The target is a bacterial Rho RNA-BD domain-containing protein, or possibly one domain of it.

Target sequence: MTAITPDMPTMQLLKIANDNHVGAIQLSEQDRAFLITILKEKAQDELEYGEEVEFEKVRLVRRVTGAVSIFFEKDEPPKPAKKKAAAEG

Starting nanobody, numbered sequentially along the chain: QVQLQESGGGLVQAGGSLRLSCVASGRISSRRSTVWFRQAPGKERKFVAAIVSEVTYYAESVKGRFTISRDNAKNTVHLQMNSLKPEDTAVYYCHSYDFRTRGHYWGKGTQVTVSS

In silico complex, binder last:
């Protein structure tokens, strides 16, 4: 079982969420809930309103309202072109 | 600037209870998490329990026996340890992560010894 702690970098936590989503690892329900809670708390302080970051099939979004959402790519509509964390400045 | 101090450790017989406290001093935000780890001699540090906001998480080896809680008025996180076993013998450390400042803080640890 993969250890999950709040102080891990956000991109590392997104990778864990992605790997669980695609079946490369299997998190218990409690571990997945803990991971989601941490990601949402981190986004609240790390992302600006309207900003998002992603890793492969997982997006962490701070809406323009300030609310945080996590999306997993599956039957989602195609994403609009948006800046990613690794975008050139 | 932020300092964590553990207390409540000691020597206890198997089946007994201890209550650890992790007190934060200095300017730490309410937007923080706290994790308890433990380390037995010659072993790697292991996760015990965490509290993030109001969500708690426990290692399987301690579920049903340990309870983590937060007292925000006193900047304190507690670990209530019941039904202690010799296998719980370790130095217990608290670690806090401040989501707002991204600060990482460790306590110095408190020894818990459970005799059979």
């Amino acid at each position: 079982m993969t250890a999950i702690t709040p102080d891990m970098p956000t991109m590392q936590l997104l990778k864990i969420a992605n790997d669980n989503h695609v079946g490369a690892i299997q998190l218990s329900e409690q571990d997945r809930a803990f991971l989601i809670t941490i990601l949402k708390e981190k986004a609240q302080d790390e992302l600006e309103y309207g900003e998002e970051v992603e890793f492969e099939k997982v997006r962490l979004v701070r809406r323009v309202t300030g609310a945080v959402s996590i999306f997993f790519e599956k039957d989602e509509p195609p994403k609009p072109a948006k800046k990613k964390a690794a975008a050139e400045g | 600037q932020v300092q964590l101090q553990e207390s409540g450790g000691g020597l206890v017989q198997a089946g007994g209870s201890l209550r650890l406290s992790c007190v934060a001093s200095g300017r730490i935000s309410s937007r923080r998490s706290t994790v308890w780890f433990r380390q037995a001699p010659g072993k790697e540090r292991k996760f015990v329990a965490a509290i993030v906001s109001e969500v708690t998480y426990y290692a399987e080896s301690v579920k049903g026996r340990f309870t983590i809680s937060r007292d925000n008025a006193k900047n304190t996180v507690h670990l209530q340890m019941n039904s202690l076993k010799p296998e719980d013998t370790a130095v217990y450390y608290c670690h806090s992560y401040d989501f707002r400042t991204r600060g990482h803080y460790w306590g110095k640890g408190t020894q818990v010894t459970v005799s059979s």

All structures and binding changes here come from a computer model judging predicted interfaces, and none is measured.

What does R100N do in the nanobody's CDR3? The modelled interface deteriorates sharply. In the parent (the best design so far), R100 only grazes target D45, yet with asparagine the model cannot place the nanobody reliably. So light a contact hardly explains the loss, though a positive charge may help near this acidic part of the target.

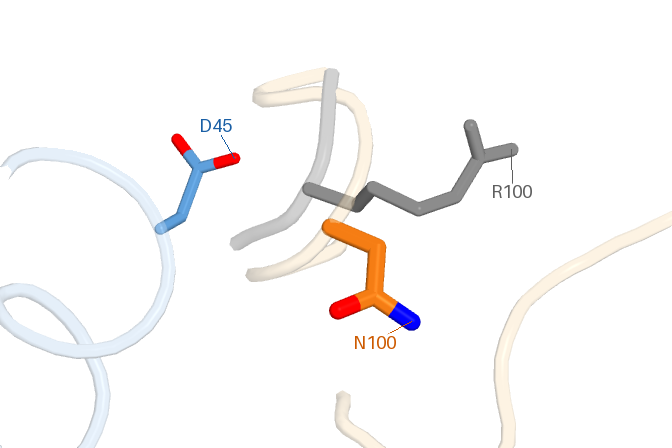
R100N beside target D45, with the old side chain gray, the new one orange and target residues blue, as in all close-ups. In every panel, a dashed line is a polar contact in that particular model; the text counts only contacts that most of the models share.

How does Y97F, also in CDR3, compare with the parent? It underperforms in silico. Y97 rests against target P6 and D7 and hydrogen-bonds to target K42. Phenylalanine keeps the ring contacts but has no hydroxyl to offer K42, which probably accounts for the decline.

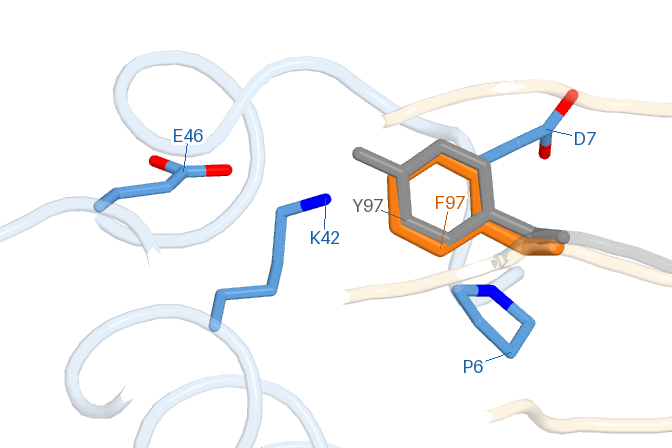
Y97F with target P6, D7, K42 and E46.

What follows from R31F in CDR1? Predicted affinity decreases steeply. R31 forms salt bridges with target E41 and D45, hydrogen-bonds to Q44 and the E41 backbone, and lies along Q44 and D45. The mutant has no dependable modelled position. A phenyl ring offers neither charge nor hydrogen-bond donors, so it seems a poor partner for this polar stretch of helix.

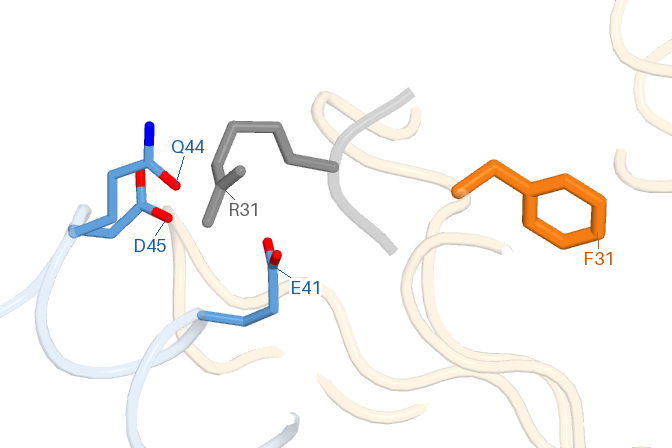
R31F laid onto the parent's pose, with target E41, Q44 and D45.

Where does Y57M, in CDR2, leave the design? The modelled interface deteriorates. Y57 lies against target Q30, D31 and F34. Methionine keeps D31 and F34 and trades Q30 for I4, while binder V55 picks up target A33. The new contacts do not compensate, perhaps because a flat ring fits beside target F34 better than a flexible chain.

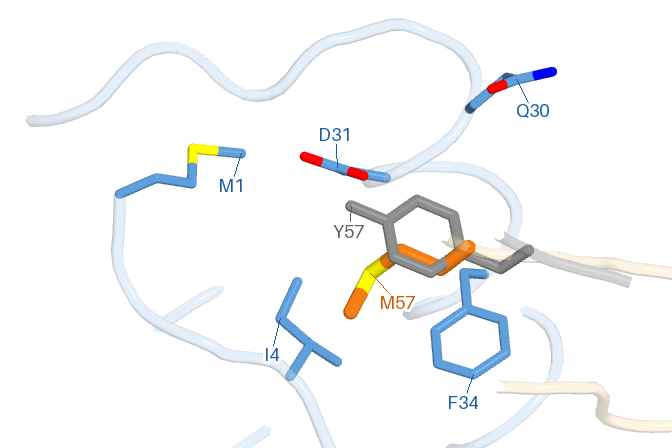
Y57M with target M1, I4, Q30, D31 and F34.

What if Y97F and R100Y are made together in CDR3? This mutant underperforms badly in silico, and its placement becomes uncertain. The edits remove the hydroxyl that bonded to target K42 and the charge near target D45. Y97F alone was less damaging, so replacing R100 probably adds to the harm, in line with R100N.

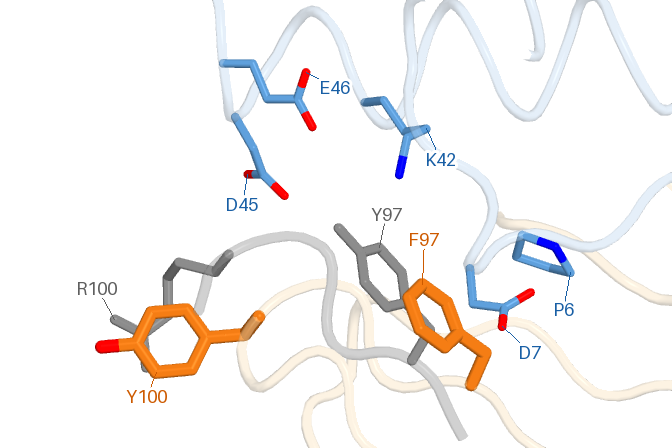
Y97F and R100Y with target P6, D7, K42, D45 and E46.

How does CDR2 respond to V52Y with Y58L? Predicted affinity decreases greatly, and the model settles on no trustworthy arrangement. V52 sits against target F34 and T37, whereas Y58 only brushes target Q30. Tyrosine may be too bulky for the valine's place on the helix, but neither edit is tried alone, so the cause stays open.

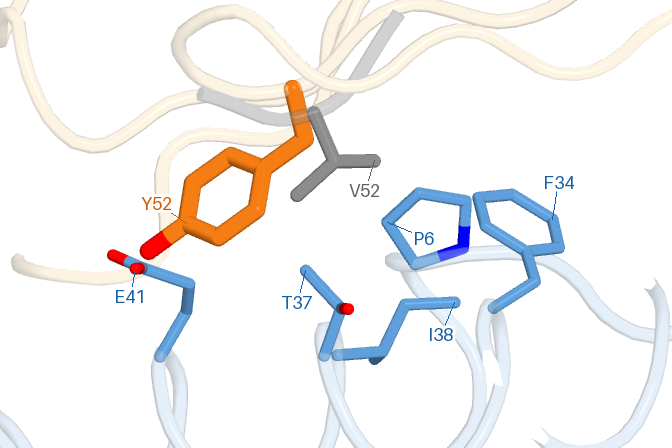
V52Y laid onto the parent's pose, with target P6, F34, T37, I38 and E41.

What is the effect of R102P in CDR3? The modelled interface deteriorates severely. R102 makes only glancing contact with target D45 and E46, yet the mutant cannot be positioned with confidence. Proline restricts the backbone and removes its amide hydrogen, so it may distort the loop that carries binder Y97 and F99.

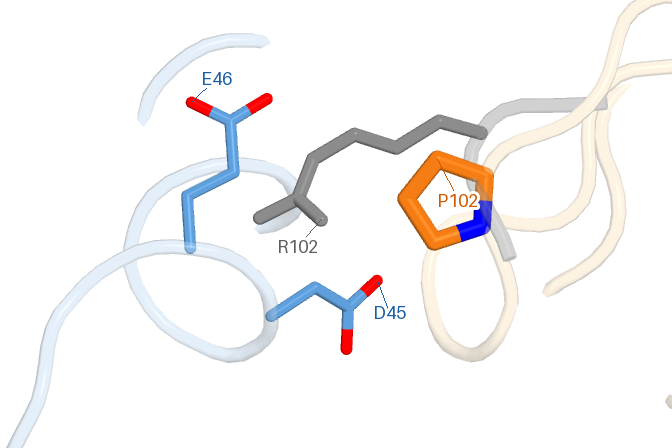
R102P with target D45 and E46.

How does the pair R31K in CDR1 and F99L in CDR3 fare? It underperforms by a wide margin in silico, leaving no reliable model of the complex. Lysine retains the charge of R31 but lacks the broad guanidinium group that engages target E41 and D45. Leucine is hydrophobic but lacks the flat ring that F99 lays against target P6, E41 and K42. Either edit, or both, could be responsible.

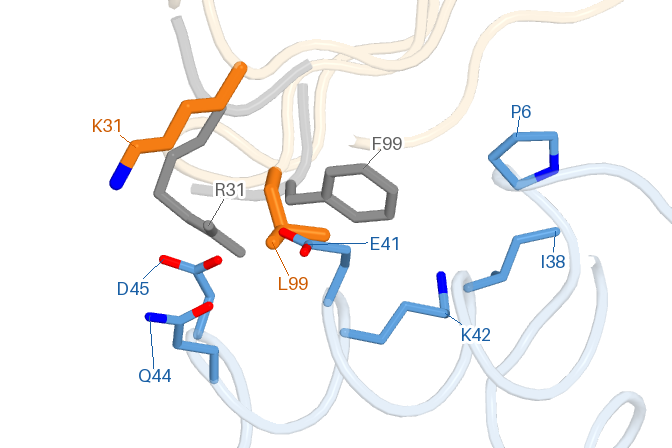
F99L and R31K laid onto the parent's pose, with target P6, I38, E41, K42, Q44 and D45.

What comes of T34D in CDR1? Predicted affinity increases, and this mutant becomes the parent. Neither threonine nor aspartate has a lasting contact with the target. Elsewhere, binder H95 gains contact with target P6 while binder F99 loses it. The contacts do not explain the gain, which may come indirectly through the way the loops settle.

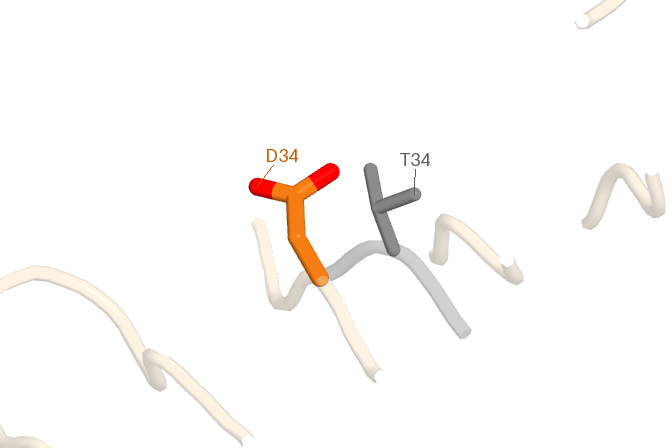
T34D, with no target residue close enough to be drawn.

What happens with S53N in CDR2 and R102I in CDR3? The modelled interface deteriorates markedly, and the nanobody's position is left in doubt. In the new parent, S53 hydrogen-bonds to target E41 and R102 leans on target E46. The longer asparagine may not reproduce the serine's bond, and the branched isoleucine may suit the loop poorly, but their effects cannot be separated. The parent keeps T34D alone.

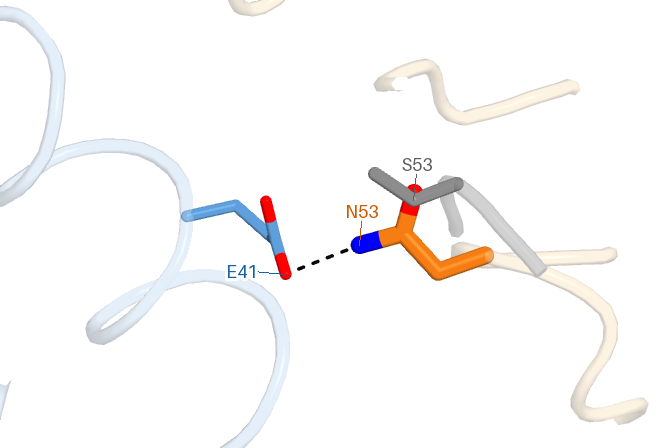
S53N with target E41.

How does H95Y in CDR3 turn out? Predicted affinity decreases substantially. H95 sits against target P6 and D7. Tyrosine keeps P6 and hydrogen-bonds to both the side chain and backbone of D7, and binder F99 gains target I38. However, binder V35 loses target P6, and binder R31 no longer lies closely along target D45. The larger ring may nudge its neighbours out of place, at a cost the new hydrogen bonds do not repay.

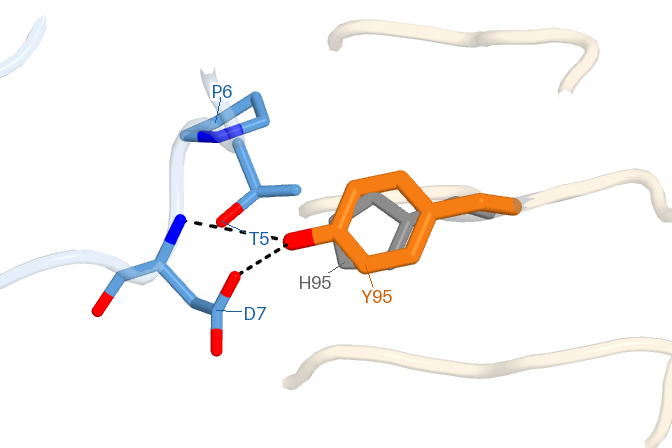
H95Y with target T5, P6 and D7.

What does Y57F do in CDR2? The mutant outperforms the parent in silico and replaces it, carrying T34D along. In the T34D design, Y57 lies against target A33, F34 and T37 and hydrogen-bonds to T37. Phenylalanine keeps those ring contacts and gives up the bond. Together with Y57M, this suggests that the ring is what matters on this largely hydrophobic patch, where a hydroxyl may cost more to strip of water than its bond returns.

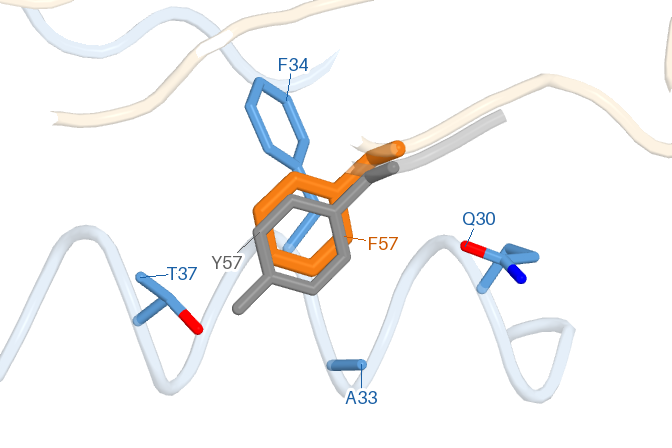
Y57F with target Q30, A33, F34 and T37.

What about R31Y in CDR1? The modelled interface deteriorates heavily. Tyrosine touches target E41 and hydrogen-bonds to its side chain and backbone, but the arginine's salt bridges to E41 and D45 are gone, as is its contact with Q44. Binder R102 leaves target E46 and forms a salt bridge with D45, without rescuing the mutant. As with R31F, a neutral ring appears unable to stand in for arginine.

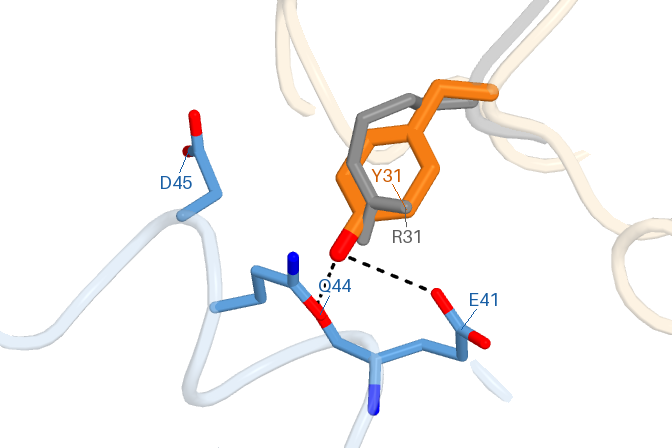
R31Y with target E41, Q44 and D45.

Where does F99T in CDR3 lead? Predicted affinity decreases drastically, and no convincing complex emerges. F99 lies against target E41 and K42, whose side chains have hydrocarbon stretches that a ring can cover. Threonine is probably too small and polar to do the same. The earlier mutant containing F99L also lacked this ring, though it had a second edit.

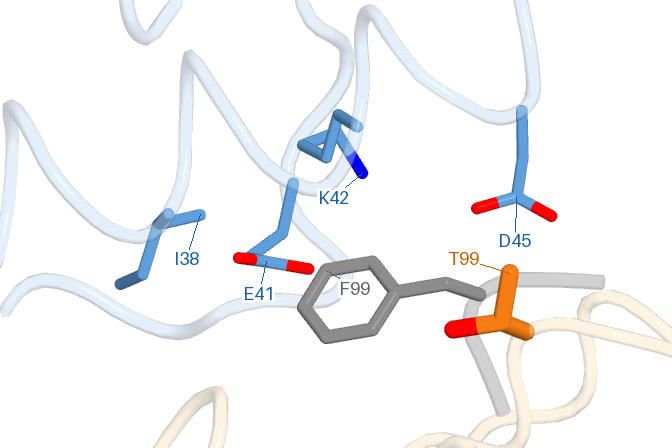
F99T laid onto the parent's pose, with target I38, E41, K42 and D45.

How do S33A in CDR1 and H104S in CDR3 perform together? The modelled interface improves, and both edits join T34D and Y57F in the parent. A33 touches target P6, as the serine did. S104 keeps the histidine's contact with target D7 and adds a hydrogen bond to it, and binder W106 now bonds to D7 too. Meanwhile, binder R31 loses close contact with target D45, though not the salt bridge, and binder R102 eases off target E46. A smaller residue at 104 may improve access to D7, and alanine may suit the nonpolar proline, but neither edit can be credited alone.

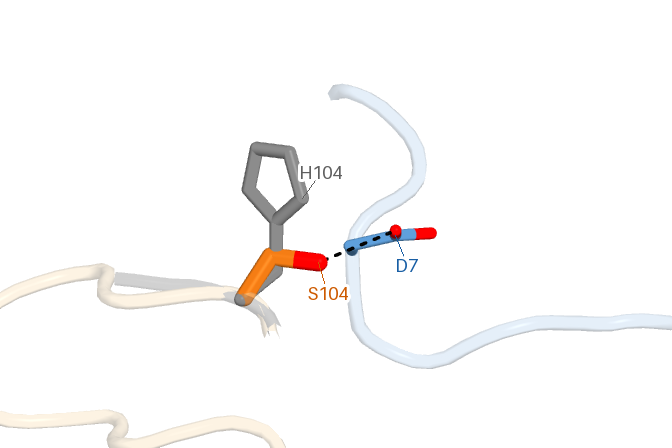
H104S with target D7.

What does R102S do in CDR3? Predicted affinity is essentially unchanged, and the parent stays. R102 only skims target D45 and E46, and serine makes no persistent contact. The arginine therefore seems dispensable here. Although the parent has changed since R102P, this fits the idea that proline's effect on the backbone, more than the missing charge, harmed that mutant.

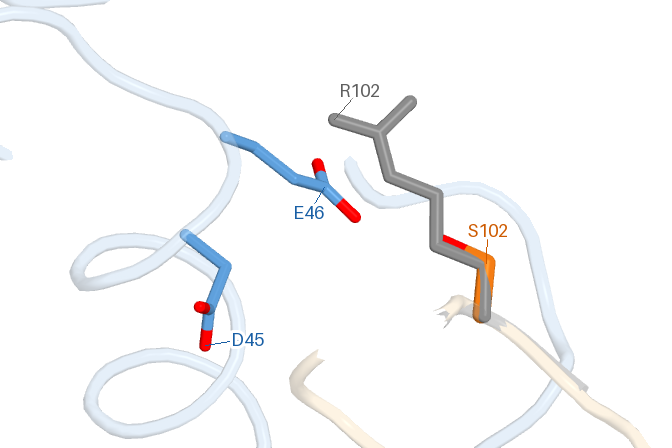
R102S with target D45 and E46.

The best design overall carries S33A, T34D, Y57F and H104S. It far outperforms the starting nanobody in silico, and its interface is predicted with confidence.

Final sequence: QVQLQESGGGLVQAGGSLRLSCVASGRISSRRADVWFRQAPGKERKFVAAIVSEVTFYAESVKGRFTISRDNAKNTVHLQMNSLKPEDTAVYYCHSYDFRTRGSYWGKGTQVTVSS

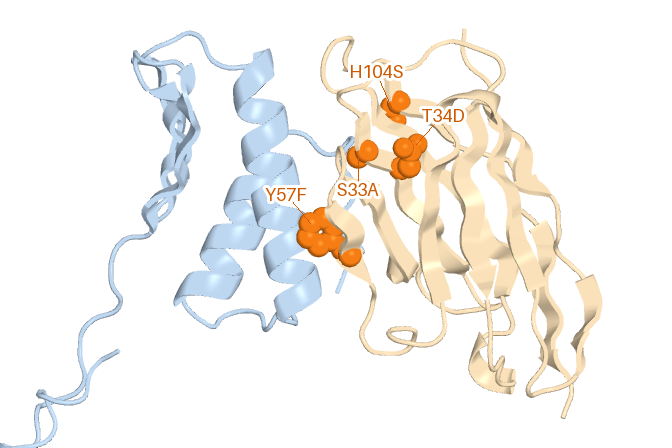
The whole final complex, with the target pale blue, the binder pale orange and side chains that differ from the start as orange spheres.

The predictions favor a binder that covers three neighbouring patches of this target. At the helical patch of target E41, K42, Q44 and D45, they favor arginine at binder position 31 for its salt bridges, phenylalanine at 99 to lie against E41 and K42, and tyrosine at 97 to hydrogen-bond to K42.

Around target A33, F34 and T37, they favor nonpolar side chains. Phenylalanine at binder position 57 does better than tyrosine, which does better than methionine in the starting design. Binder V35, F47, A50 and V52 also gather around target F34.

Along the target's N-terminal loop, the favored design sets binder A33, V35, H95 and Y97 against P6, and binder F37 against A3 and T5, while binder S104 and W106 hydrogen-bond to D7. Away from direct contact, the predictions prefer aspartate at binder position 34 and support keeping R100, whereas position 102 accepts serine.

They disfavor neutral rings at binder position 31, tyrosine at 95, phenylalanine at 97, threonine at 99 and proline at 102. The paired edits also counsel caution at 52, 53 and 58, without isolating any of them. Hydrogen bonds are best judged in context, since the modelled interface deteriorates with those added by Y95 and improves without the one made by Y57.